User: The target is a peptidylprolyl isomerase: MNAVYRIITLGLFTSGAFAQNVATINGKPITNKEFMWFYKKNHGGNANASAKDLETYLNQYINFKLKVLDAREMGLDTDTAYLAEIKNYETTLAAQKRASKTSMTYTMVLNEYKEAALMFNVSEIKIWNKLKDDQDSLERDWTDSLRRKYTVKINQNEVKKLAKL

The starting design is an 85-residue minibinder: MSEEEYQSLKKVIEELLEELKKEGVSEKDLENHYKLFMAALNGELLKEAIIALTIIKQKFPENEKIKAKATKLIKHFYYNWFFSQ

Here is the predicted structure of the unmutated complex.
């Protein structure tokens, strides 16, 4: 008896009703759920925010995602040291007896760690290892170039719907 | 940050300073590093701490313990600096 009793028919899933999205980067969505999880986590569990505060934080979240994309384009996600670091983190996370590996919390925590490590690795190359340069200027110029390279769209109506102040 | 994570990072700071002491870093410089890295652990002077740790890594390029501990601290301080803007 094997595990094939459960059939996953990925090709039959309709894409006609998407989760609500606060933004896209090259058409790839940043969903309301993902963004508010990130916002709440970094605001002491508080999801009550003005549209202006949400938009400010969304722009920084987009900058984070752009740096991750740049890291992946450079192949940093295939680096052996990076992959070993992620494997070790997965082991640590599982040992803490958190919710099932399919839970939203587990998935979001693991994905955030993976992306943060990539952002650090690419930022070390682009900014921090260049001690003879002005790091603020390097950060600004790099972010501006990424905003020109990738198509970023913010859904202002969705941001307003999430605001509670 | 959880109390468990805070104590873990504080231990990394202390271990880094011990490795720097073995490399001959002066007591005065060790004290200054301790103050800076503890301030950064509490959310202050994050950019200054990242720069200091990068200098440390470049000063001792053959010391794998120093590089690993400094990198772990930089990752934490950079994440906090980036998302506190």
């Amino acid at each position: 008896m094997n595990a094939v009793y459960r059939i996953i028919t990925l090709g039959l899933f309709t894409s006609g009703a998407f989760a609500q999205n606060v933004a896209t980067i090259n058409g790839k969505p940043i969903t309301n759920k993902e963004f508010m999880w990130f916002y709440k986590k970094n605001h002491g569990g508080n999801a009550n925010a003005s549209a202006k505060d949400l938009e400010t934080y969304l722009n920084q979240y987009i900058n984070f995602k752009l740096k991750v994309l740049d890291a992946r384009e450079m192949g940093l996600d295939t680096d052996t040291a990076y992959l070993a670091e992620i494997k070790n983190y997965e082991t640590t996370l599982a040992a803490q007896k958190r919710a099932s590996k399919t839970s939203m919390t587990y998935t979001m925590v693991l994905n955030e760690y993976k992306e943060a490590a990539l952002m650090f690795n690419v930022s070390e190359i682009k900014i921090w290892n260049k001690l003879k340069d002005d790091q603020d200027s390097l950060e600004r110029d790099w972010t501006d170039s990424l905003r020109r390279k990738y198509t970023v769209k913010i859904n202002q109506n969705e941001v307003k719907k999430l605001a509670k102040l | 940050m959880s109390e468990e994570e805070y104590q873990s990072l504080k231990k990394v700071i202390e271990e880094l300073l011990e490795e720097l002491k073995k490399e001959g870093v002066s007591e005065k410089d060790l004290e200054n590093h301790y103050k800076l890295f503890m301030a950064a652990l509490n959310g202050e002077l994050l950019k200054e701490a990242i720069i200091a740790l990068t200098i440390i890594k470049q000063k001792f390029p053959e010391n794998e313990k120093i590089k690993a501990k400094a990198t772990k601290l930089i990752k934490h301080f950079y994440y906090n600096w980036f998302f506190s803007q």

How does it sit on the target?

Model: Its third and fourth helices lie against a mostly helical surface. Helix 3 meets the target's E124, W128, L131 and D136, while helix 4 runs past the target's F120 toward F38 and F64. All structures and binding effects here come from computation rather than measurement. Each trial makes a change to the baseline, the best design so far.

User: Binder Y79 hydrogen-bonds to target K41 and E112 and rests on A116. If the baseline acquires Y79Q, which way would binding move?

Model: Sharply downward, the prediction says. Glutamine only grazes target E112, and binder F82 loses its backbone hydrogen bond to target Q60. Tyrosine probably supplies reach and packing that the shorter amide cannot.

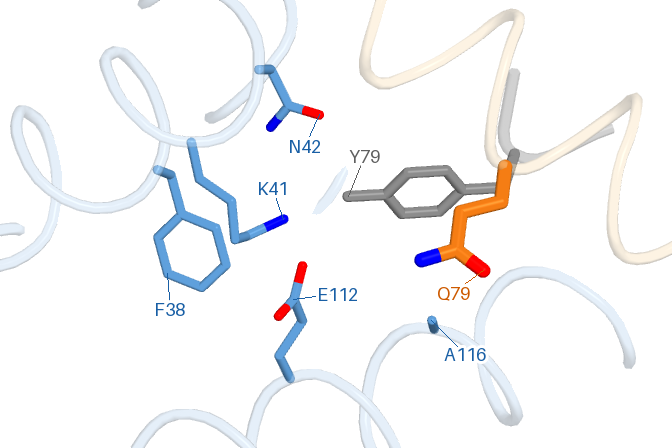
Y79Q near target K41, E112 and A116, with the old side chain gray, the new one orange and target residues blue. Only one of the repeated predictions is pictured each time, with dashes for its possible hydrogen bonds; a bond that most other predictions lack is treated as absent in the text.

User: Binder F83 sits against target F38 and F64. Does F83I leave binding intact?

Model: No, it is predicted to impair binding severely. No reliable pose emerges, so new contacts cannot be described. A short, branched side chain may be a poor substitute for a ring among these aromatic neighbours.

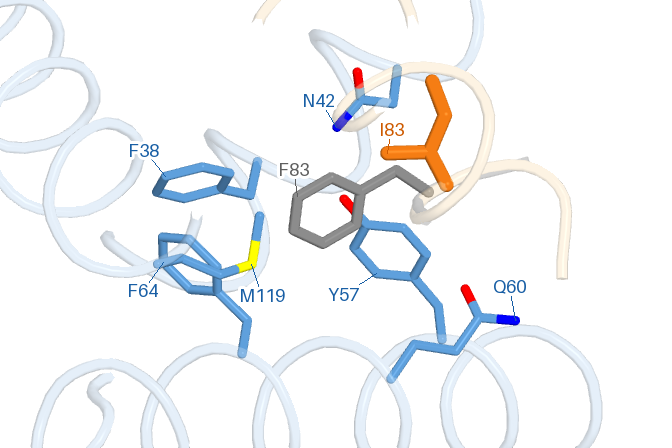
F83I with target F38, Y57 and F64.

User: Binder K75 forms a salt bridge with target E85 and touches F120. Would K75F outcompete the baseline for the target?

Model: Yes, it is predicted to, and K75F is carried forward. The ring lies across target Y113, A116, A117 and F120. Covering this largely nonpolar patch seems worth more than the salt bridge.

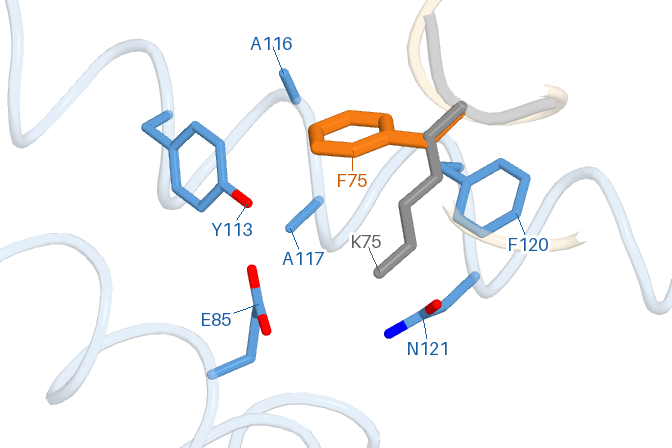
K75F with target E85, Y113, A116, A117 and F120.

User: On helix 3, binder K57 pairs with target E124. Where would K57R take binding?

Model: Probably nowhere; predicted binding stays flat. Arginine keeps the salt bridge, though binder Y78 loses contact with target F120. Either positive side chain appears to serve, and the baseline keeps lysine.

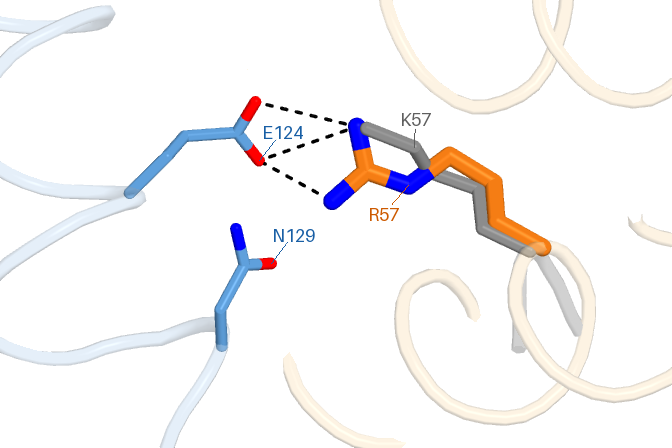
K57R with target E124 and N129.

User: Binder T54 touches L131 in a target loop. Does binding survive T54L intact?

Model: No, modelled binding weakens. Leucine contacts target F120 and W128 instead, and binder F83 picks up target Q60. New contacts need not mean a better fit: the larger side chain may sit awkwardly in a space suited to threonine.

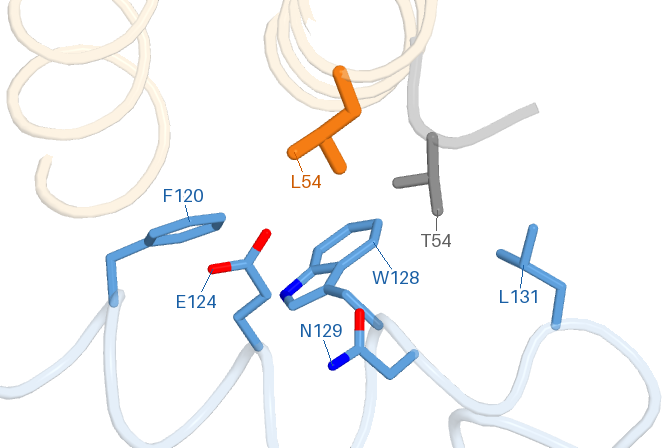
T54L with target F120, W128 and L131.

User: Binder W81, on helix 4, leans on target E139. Would the W81L variant outcompete the baseline?

Model: Plausibly not; they are predicted to be evenly matched, so tryptophan stays. Leucine meets target W128, and binder F83 gains a backbone hydrogen bond to target Y57. The new interactions may roughly repay the lost one.

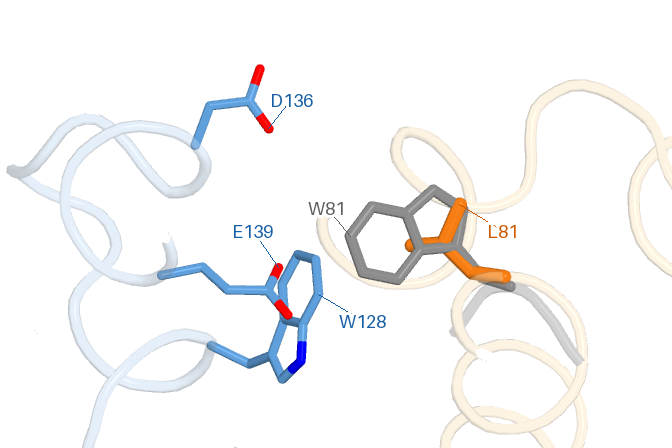
W81L with target W128, D136 and E139.

User: Binder I74 lies against target F120. Supposing the baseline takes on I74Q, which way does binding go?

Model: Upward, by prediction, so I74Q joins K75F in the baseline. Glutamine still touches target F120. Binder Y78 switches a hydrogen bond from target S123 to E139, binder I51 reaches target Q135, and binder T71 leaves target F120. The benefit may come from this resettling of the surrounding interface.

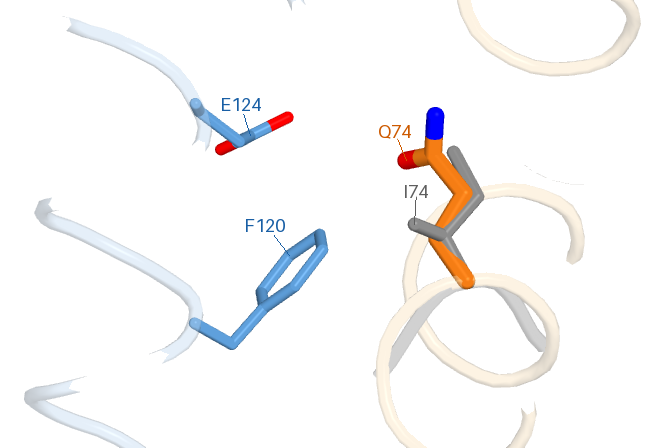
I74Q with target F120 and E124.

User: Binder F83 now nestles among target F38, Y57, Y61 and F64. Does F83D preserve binding?

Model: No, computed binding falls steeply. Aspartate merely brushes target K41 and N42. Binder I51, Y79 and F82 also lose their respective contacts with target Q135, K41 and N63. Burying a charge is costly, and since isoleucine also fares badly, this pocket likely prefers an aromatic ring.

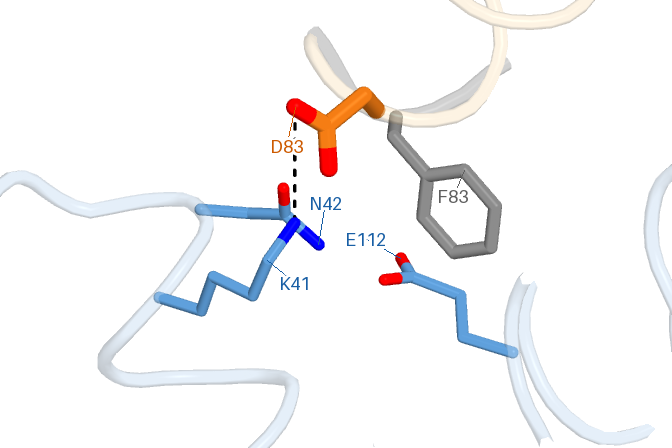
F83D with target K41, N42 and E112, the old binder overlaid on the new pose.

User: Binder K57 still has its salt bridge to target E124. Would K57P beat the baseline to the target?

Model: No, it is expected to lose. Proline makes no lasting target contact. Among other shifts, binder Y78 returns from target E139 to S123, and binder Y79 loses its hydrogen bond to target K41. Unlike arginine, proline removes the charge and may distort helix 3; either could explain the drop.

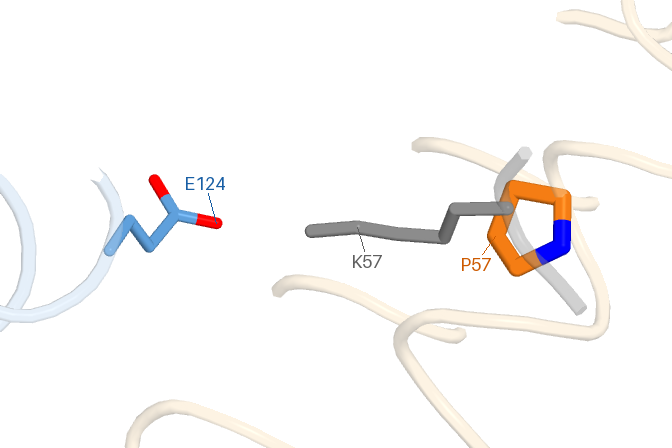
K57P with target E124.

User: Binder E62 sits in a loop with no persistent target contact. How would binding move with E62K?

Model: It is predicted to stay level, so the change is not kept. Lysine finds no steady partner either, probably lying too far from the target for the charge reversal to matter.

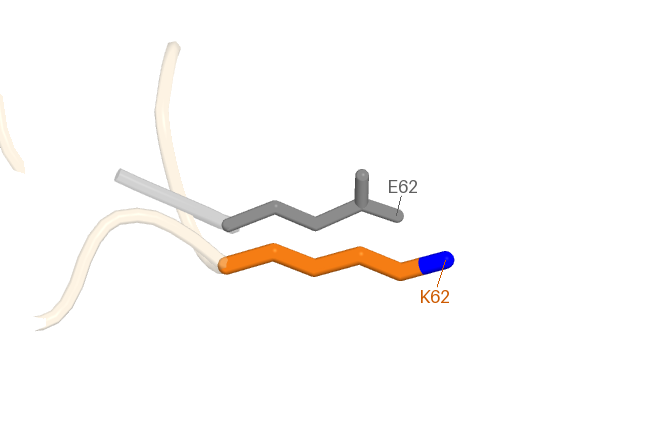
E62K, with no target residue close enough to be drawn.

User: Binder F82 contacts target Q60, N63, F64, K67 and M119, with a backbone hydrogen bond to Q60. Does F82H leave binding intact?

Model: Yes, predicted binding is essentially untouched, and the baseline stands. Histidine keeps most of the packing and hydrogen-bonds to target K67 and the backbone of Q60 and F64. Helix 3 gains contacts, while binder Y79 loses its bond to target K41 and binder F83 leaves target F38. A polar ring apparently fits too, with gains and losses balancing.

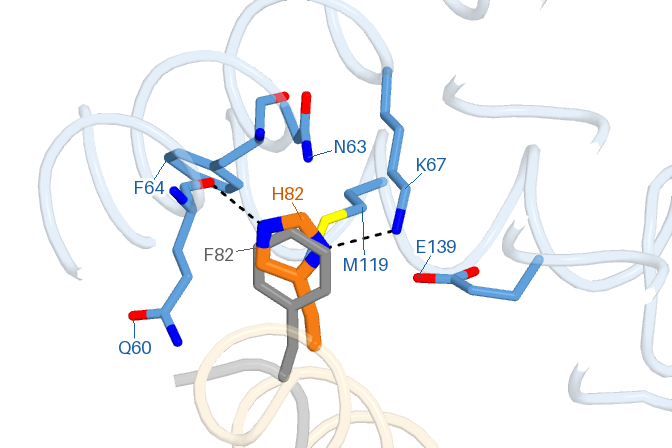
F82H with target Q60, N63, F64, K67 and M119.

User: Binder I50, on helix 3, rests against target W128. Would I50M win a contest with the baseline?

Model: Plausibly not; the prediction is a tie, and isoleucine stays. Methionine touches the same tryptophan. Binder T71 and F83 gain contacts with target F120 and Q60 respectively, while binder Y78 loses its hydrogen bond to target K67. Either hydrophobic side chain seems adequate here.

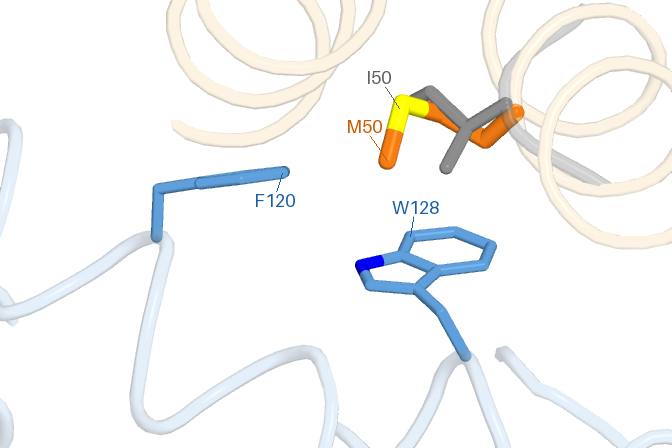
I50M with target F120 and W128.

User: Binder Q74 touches target F120. If the baseline acquires Q74V, where does binding head?

Model: Downward, according to the prediction. Valine still meets target F120, but binder Y78 swaps target E139 for S123, and binder I51 loses target Q135. This resembles the arrangement with isoleucine, suggesting that these nonpolar, beta-branched residues support a less favorable fit than glutamine does.

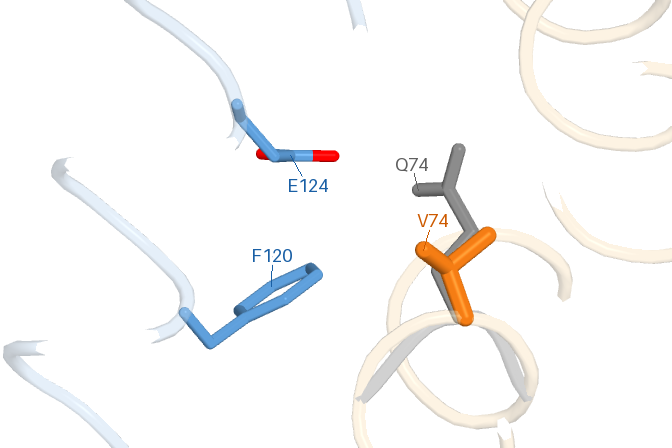
Q74V with target F120 and E124.

User: Binder Q58, on helix 3, only skims target N129 and L131. Does binding hold up under Q58M?

Model: Yes, computed binding is about the same, so glutamine remains. Methionine settles against target L131, but the contact may be too peripheral to add much.

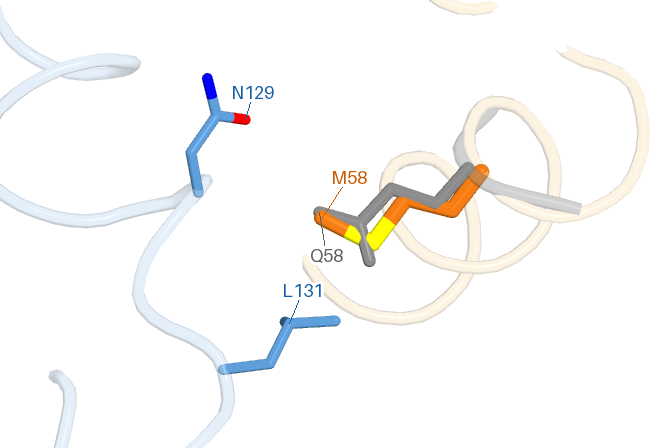
Q58M with target N129 and L131.

User: Binder T54 still rests on target L131. Would the T54F variant outcompete the baseline?

Model: No, it is predicted to lose by a wide margin. The ring touches target W128, N129 and L131, while binder I51 loses target Q135. The penalty grows from leucine to phenylalanine, which suggests that bulk here hinders the seating of helix 3.

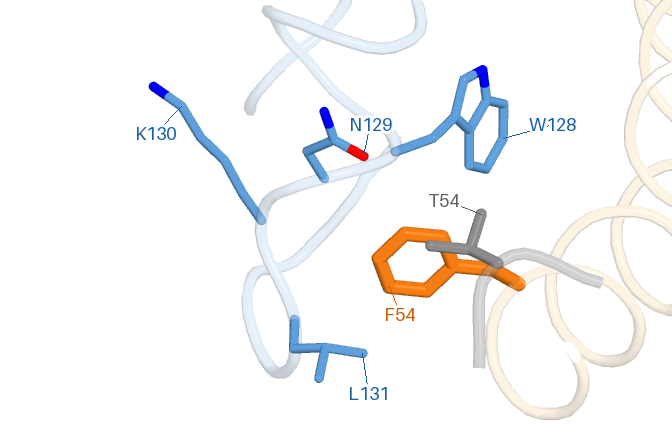
T54F with target W128, N129 and L131.

User: Binder F82 lies among target Q60, N63, F64, K67 and M119. Which direction would F82K send binding?

Model: Downward, as modelled. Lysine forms a salt bridge with target E139 but sits close to the positive target K67, and binder W81 moves from target E139 to W128. Repulsion and the loss of ring packing, which histidine largely preserves, probably outweigh the new bridge.

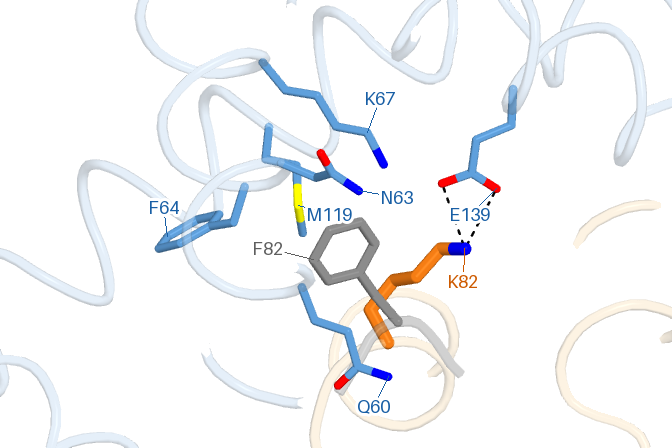
F82K with target F64, K67, M119 and E139.

User: Which design ranks highest overall?

Model: The K75F+I74Q variant, which has a confidently modelled interface and is predicted to bind far better than the start.

Its sequence is: MSEEEYQSLKKVIEELLEELKKEGVSEKDLENHYKLFMAALNGELLKEAIIALTIIKQKFPENEKIKAKATKLQFHFYYNWFFSQ

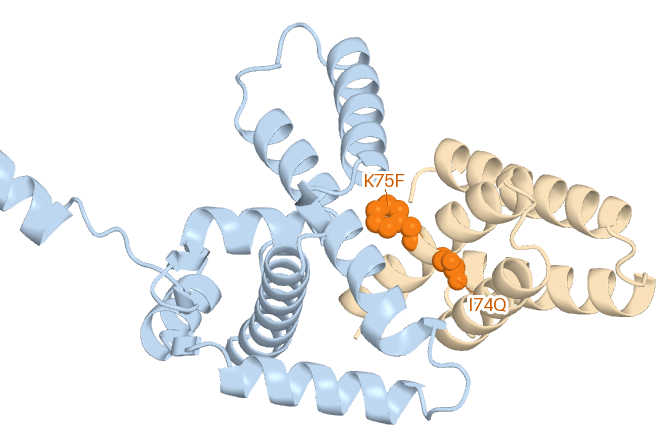
The whole final complex, with the target pale blue, the binder pale orange and the side chains changed by K75F+I74Q as orange spheres.

User: What does this target want from a binder?

Model: The predictions favor an aromatic face on helix 4. Binder F75 covers the target patch of Y113, A116, A117 and F120, binder Y79 reaches target K41 and E112, and binder F83 fills the target's aromatic pocket around F38 and F64. Binder position 82 accepts either a phenylalanine or a histidine ring, and 74 prefers glutamine to isoleucine or valine. Binder Y78 looks central from its contacts, though no trial tests it.

On helix 3, they favor keeping the small threonine at 54, a positive side chain at 57 facing target E124, and isoleucine or methionine at 50 against target W128. Binder positions 58, 62 and 81 tolerate the changes tried without benefit. The predictions argue against bulk at 54, proline at 57, lysine at 82, and giving up the ring at 79 or 83.